User: How does a small protein grip a surface where acidic side chains sit among greasy and aromatic ones? That is the problem at this site on archease, a protein from Archaea, and I have a 72-residue minibinder to start from.

Target sequence: MTRFEFFDHTADIGIIAYGRSLEEAFESAALAVFEVMTDTSKIEYKVEVEIEEIGSDLENLLYRWIESLLVYYDSDLLLFGKFKVSIDLNNMTLKGKAYGEKFNPEKHERRTVVKAMTYHEMLISQNDGTYILRFVVDI

Starting binder: SVRERLRALLSRNIGPEETERAMSFAAGIDDYRFAFEAVREALFASGRASISEAEFSELMRDFVEELRAERR

Reply: It has to cover the nonpolar patches without leaving charges buried and unpaired. Here the binder's third and fourth helices face a largely helical stretch of the target, where Glu67, Asp74 and Asp76 lie among Val71, Tyr73 and Leu77. All structures and outcomes here are computed, and none has been checked by experiment. Each mutant is compared with the baseline, the best design up to that point.

User: What happens with arginine in place of the binder's Glu65, in helix 4?

Reply: Predicted binding is stronger, and this mutant becomes the baseline. Either side chain rests against the target's Val71, but the binder's Arg68 now also meets Leu70 and Val71, and its Arg71 pairs with Asp74. Positive charge probably suits this acidic stretch better.

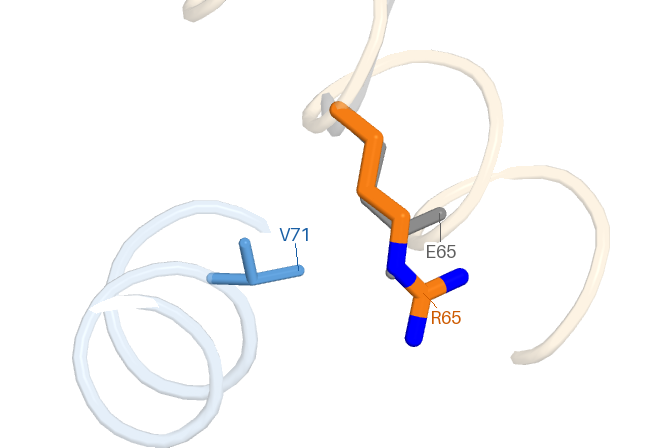
Arginine in place of Glu65 beside the target's Val71, with the old side chain gray, the new one orange and target residues blue. In every panel, a dashed line is a polar contact in that particular model; only those that persist from model to model count as bonds in the text.

User: And alanine in place of Arg33, in helix 3?

Reply: The mutant underperforms in silico. Arginine lies across the target's Tyr73, Asp74, Leu77 and Val113 and forms a salt bridge with Asp74. Alanine still touches Tyr73 and Asp74, but loses the bridge and the longer reach. Elsewhere, the binder's Tyr32 and Arg71 also let go of Asp74.

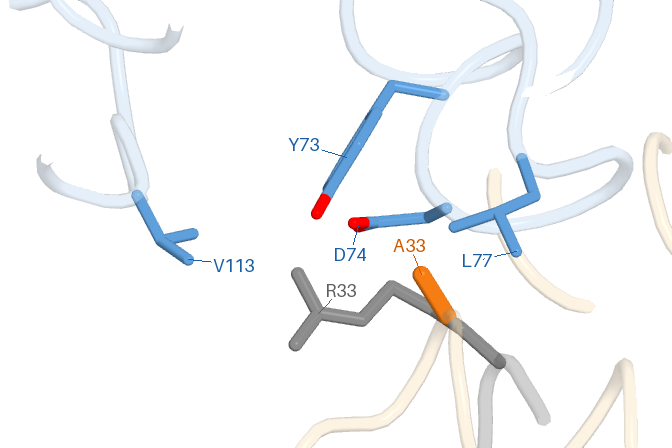
Alanine in place of Arg33, with the target's Tyr73, Asp74, Leu77 and Val113.

User: What about valine in place of Leu9, in helix 1?

Reply: It is a much poorer predicted binder. Neither residue keeps contact with the target, so direct contacts do not explain this. Valine is smaller and less suited to helices, and may disturb the binder's own fold.

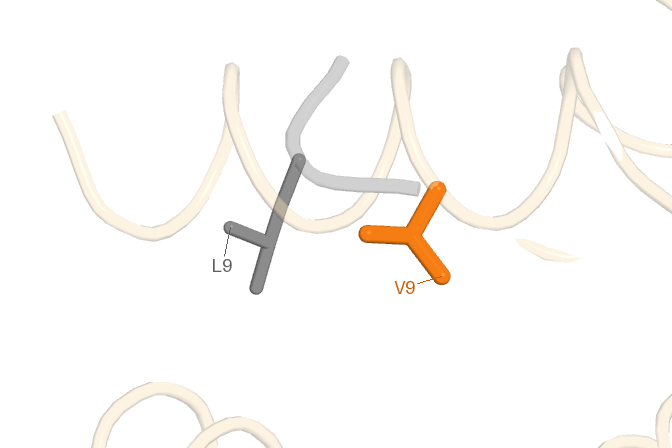
Valine in place of Leu9, with the old binder laid onto the new pose and no target residue close enough to draw.

User: How does glutamate in place of Phe34, in helix 3, fare?

Reply: The mutation is computed to be unfavorable. The ring nestles against the target's Leu77 and Phe103, whereas glutamate leaves them and forms a salt bridge with Arg110. That ion pair apparently cannot repay the lost hydrophobic contact.

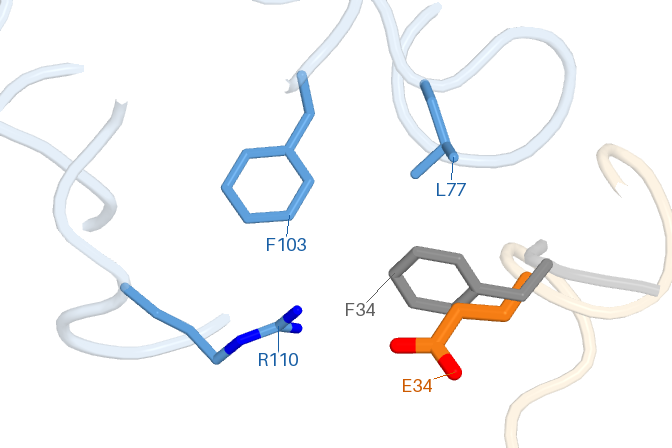
Glutamate in place of Phe34, with the target's Leu77, Phe103 and Arg110.

User: Suppose helix 4 has glutamine in place of Arg68.

Reply: Predicted binding is far weaker. Arginine bridges the target's Glu67 and Asp74, lies along Leu70 and Val71, and hydrogen-bonds to the backbone of Lys115. Glutamine keeps that backbone bond and hydrogen-bonds to Asp74, but gives up the salt bridges and the packing. Charge and length both seem to matter.

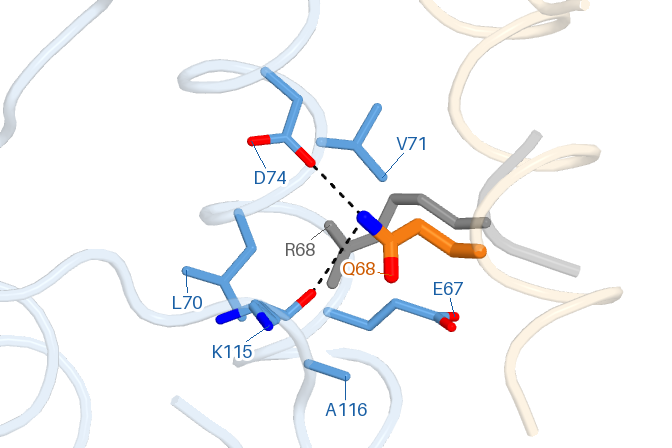
Glutamine in place of Arg68, with the target's Glu67, Leu70, Val71, Asp74, Lys115 and Ala116.

User: What does aspartate in place of Arg65 do?

Reply: It underperforms badly in silico. The contact with the target's Val71 survives, so it does not explain the drop. Aspartate, like the original glutamate, brings negative charge toward an acidic surface, and it is also a poor helix former. Both may contribute.

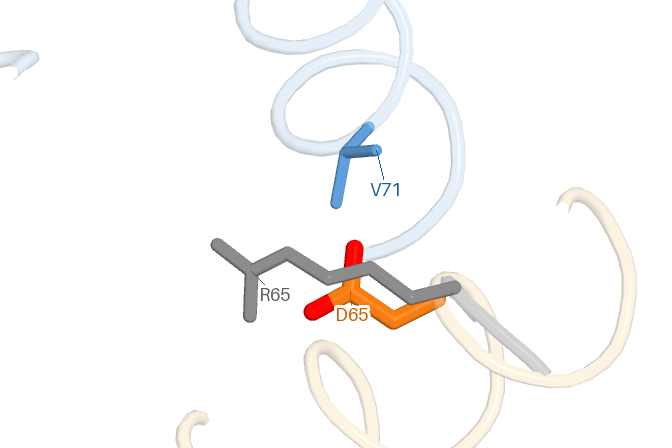
Aspartate in place of Arg65, beside the target's Val71.

User: And methionine in place of Arg40, in helix 3?

Reply: This is computed to be strongly unfavorable. Arginine forms a salt bridge with the target's Asp76 and a hydrogen bond to the backbone of Ser75. Methionine makes no lasting contact. The arginine's polar bonds appear to be worth much more than any repulsion from the target's nearby Lys102.

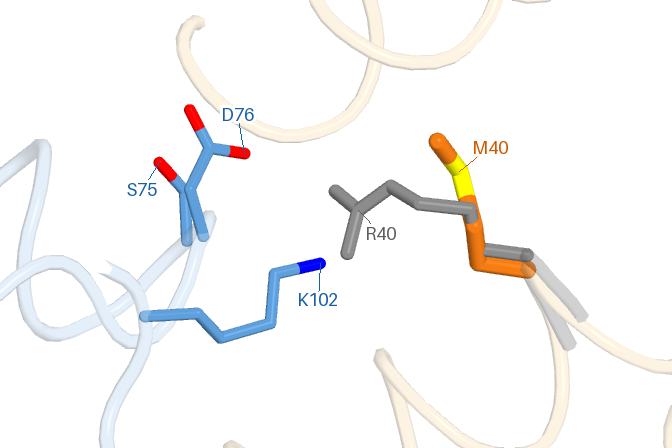
Methionine in place of Arg40, with the target's Ser75, Asp76 and Lys102.

User: What comes of glycine in place of Tyr32, also in helix 3?

Reply: The result is a far poorer predicted binder. Tyrosine's hydrogen bond to the target's Asp74 disappears and neighboring contacts shift, with the binder's Ile29 moving against Asp74. The lost bond need not be the cause, since glycine also removes bulk and tends to loosen a helix.

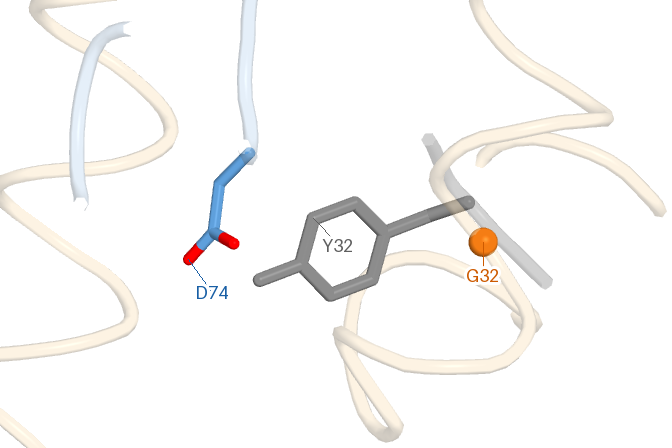
Glycine in place of Tyr32, with the target's Asp74.

User: How about glutamine in place of Arg72, at the binder's tail?

Reply: Predicted binding is about the same, so the baseline stays. Glutamine keeps the hydrogen bond to the target's Tyr63 and loses the salt bridge with Glu67, while the binder's Arg71 gains a hydrogen bond to the backbone of Lys115. A bridge from a loose chain end may be worth little.

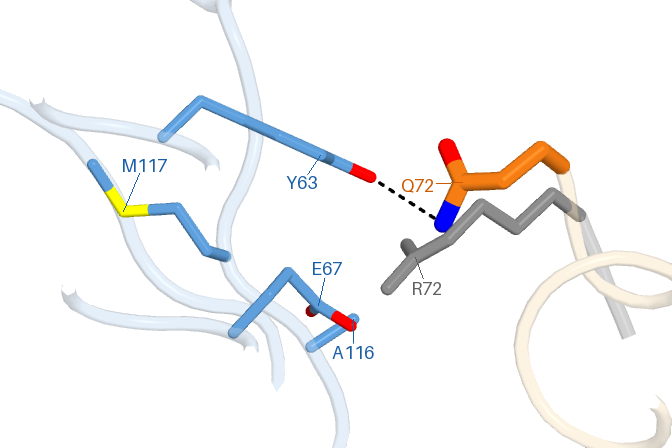
Glutamine in place of Arg72, with the target's Tyr63, Glu67, Ala116 and Met117.

User: What about isoleucine in place of Phe34?

Reply: This mutant underperforms the baseline in silico. Isoleucine holds on to the target's Leu77 but no longer meets Phe103. Together with the glutamate result, this suggests that the patch wants a hydrophobic side chain broad enough to span both.

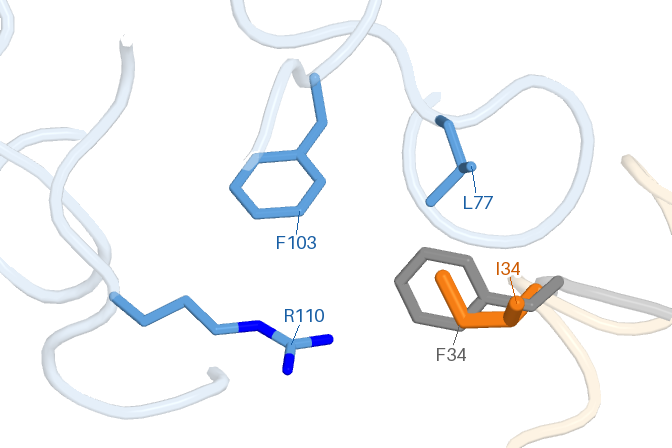
Isoleucine in place of Phe34, with the target's Leu77, Phe103 and Arg110.

User: And valine in place of Arg40?

Reply: Predicted binding is much weaker. As with methionine, the bonds to the target's Ser75 and Asp76 vanish, and the binder's Arg68 also slips off Leu70. Long and short nonpolar replacements both fall well behind, which points to arginine's charged, hydrogen-bonding tip as the useful part.

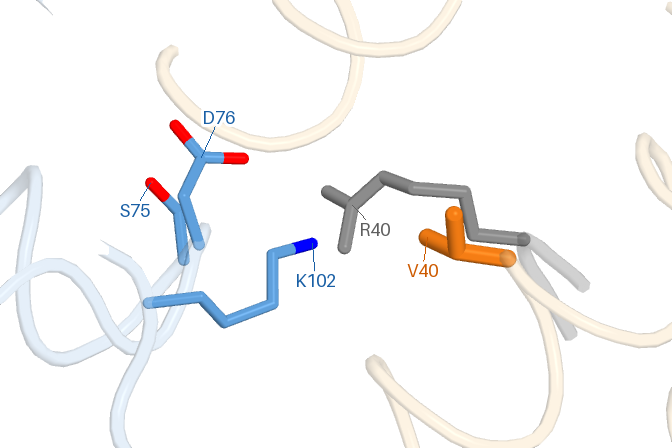
Valine in place of Arg40, with the target's Ser75, Asp76 and Lys102.

User: What happens with tyrosine in place of Val64, in helix 4?

Reply: The mutation is computed to be highly unfavorable. Valine fits against the target's Val71, Asp74 and Ser75. With tyrosine, the binder cannot be placed reliably on the target, so its contacts are unknown. The ring is plausibly too large for the space.

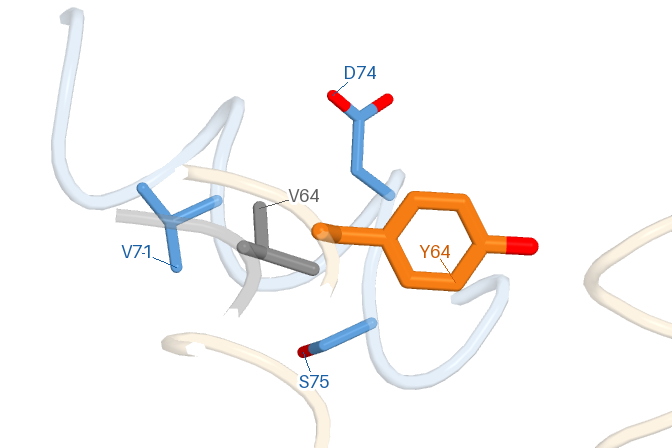
Tyrosine in place of Val64, laid onto the earlier design's pose, with the target's Val71, Asp74 and Ser75.

User: How does threonine in place of Arg33 compare?

Reply: It is a poorer predicted binder. Threonine touches the target's Tyr73, Asp74 and Leu77 and hydrogen-bonds to the backbone of Asp74. Like alanine, though, it lacks the salt bridge and falls short of Val113, so a long, positive side chain seems preferred.

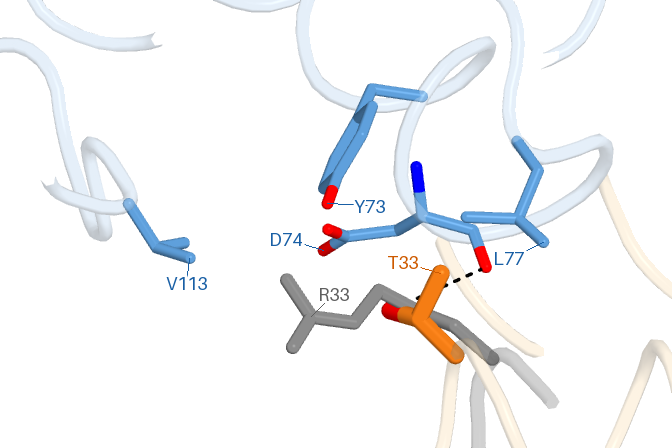
Threonine in place of Arg33, with the target's Tyr73, Asp74, Leu77 and Val113.

User: And aspartate in place of Arg61, in helix 4?

Reply: Predicted binding is far weaker. Arginine stretches over the target's Val71 and Tyr72 and pairs with Asp76. The mutant's placement is too uncertain to read contacts from, but aspartate would likely shorten that reach and turn attraction to Asp76 into repulsion.

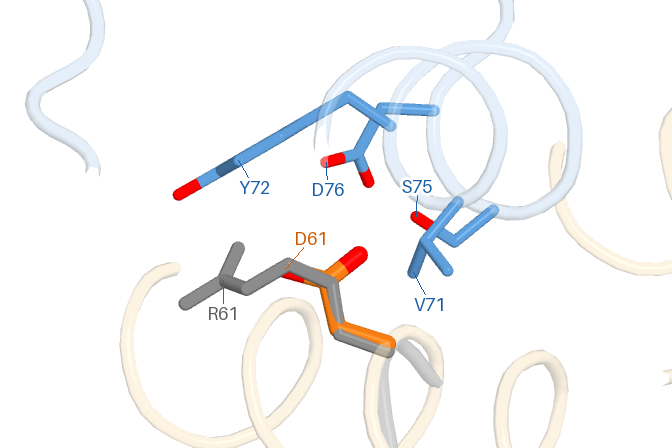
Aspartate in place of Arg61, laid onto the earlier design's pose, with the target's Val71, Tyr72, Ser75 and Asp76.

User: What does aspartate in place of Arg72 do?

Reply: The mutation is computed to be roughly neutral and is not kept. Aspartate only grazes the target's Tyr63 and loses the bridge to Glu67. Elsewhere, the binder's Asp31 gains a salt bridge with Arg110, while its Arg71 loses one with Asp74. The tail seems to tolerate even reversed charge.

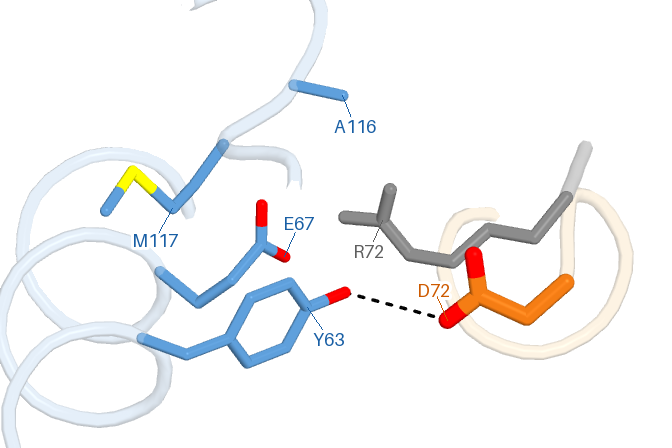
Aspartate in place of Arg72, with the target's Tyr63, Glu67, Ala116 and Met117.

User: And proline in place of Arg72?

Reply: It performs on a par with the baseline in silico and is not carried forward. Proline makes no sustained contact with the target, so arginine's bonds to Tyr63 and Glu67 look dispensable. At the very end of the chain, proline also has little helix to disrupt.

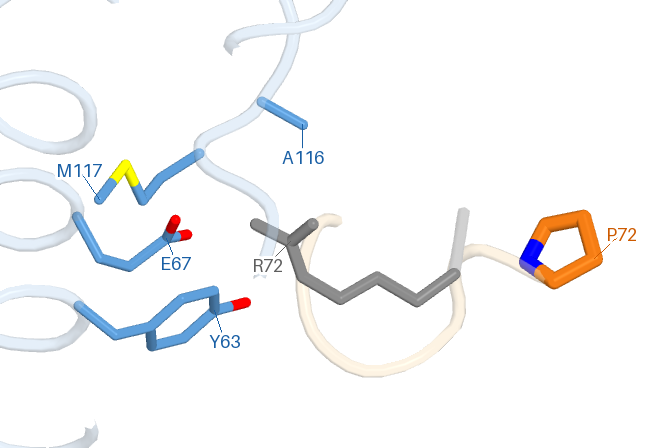
Proline in place of Arg72, with the target's Tyr63, Glu67, Ala116 and Met117.

User: What about leucine in place of Tyr32?

Reply: This mutant outperforms the baseline in silico and replaces it, keeping Arg65. Leucine loses the hydrogen bond to the target's Asp74 and adds no stable contact, so the interface does not explain the gain. Glycine loses the same bond and fares far worse, suggesting that bulk and helix support matter more here than the bond.

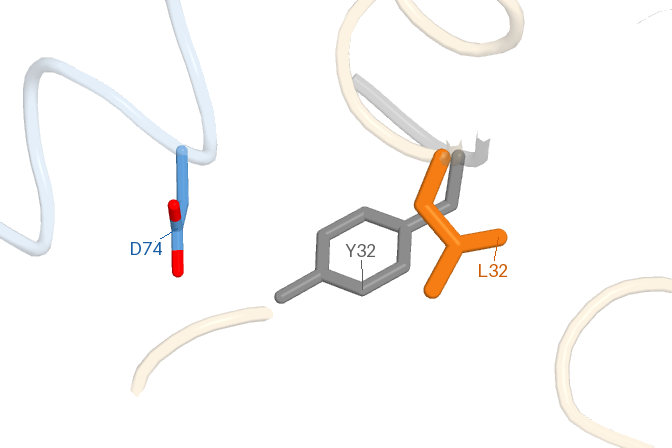
Leucine in place of Tyr32, with the target's Asp74.

User: And leucine in place of Phe36, in helix 3?

Reply: Predicted binding is much weaker than for the new baseline. Both side chains merely brush the target's Asp74 and Ser75, so the contacts offer no explanation. The ring may brace the binder's helices in a way that leucine cannot.

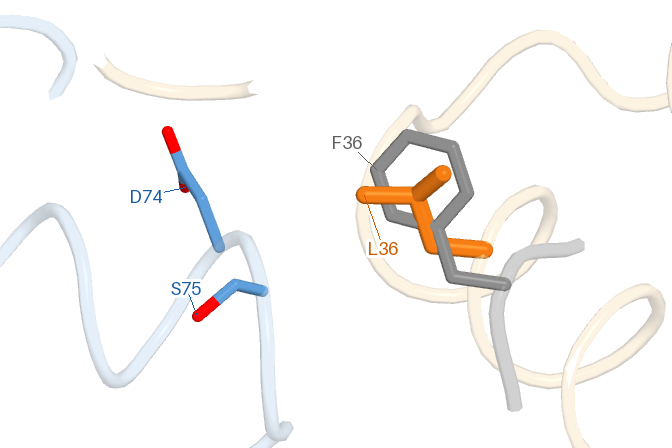
Leucine in place of Phe36, with the target's Asp74 and Ser75.

User: Which design comes out on top, and what does this target want from a binder?

Reply: The best has arginine in place of Glu65 and leucine in place of Tyr32. It is a far better predicted binder than the start, and its interface is modelled with confidence.

Final binder: SVRERLRALLSRNIGPEETERAMSFAAGIDDLRFAFEAVREALFASGRASISEAEFSELMRDFVRELRAERR

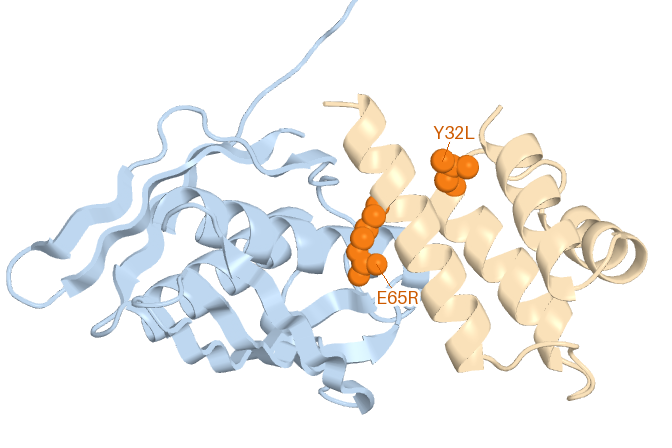
The whole final complex, with the target pale blue, the binder pale orange and the side chains that differ from the start as orange spheres.

The predictions favor long, positive side chains along the target's acidic stretch. The binder's Arg33 and Arg68 pair with Asp74, Arg68 also reaches Glu67, and Arg40 and Arg61 pair with Asp76. Arginine likely suits this mixed surface because its tip binds carboxylates while its stem can cover nonpolar neighbors. It is also favored at binder position 65, beside the target's Val71.

Among the binder's nonpolar positions, the predictions favor an aromatic ring at 34, spanning the target's Leu77 and Phe103, and a compact side chain at 64. They also favor Leu9, Leu32 and Phe36, perhaps as support for the fold, while position 72 tolerates varied chemistry. The changes they disfavor are acidic residues at 34, 61 or 65, short or uncharged replacements for the central arginines, a bulky ring at 64 and glycine at 32.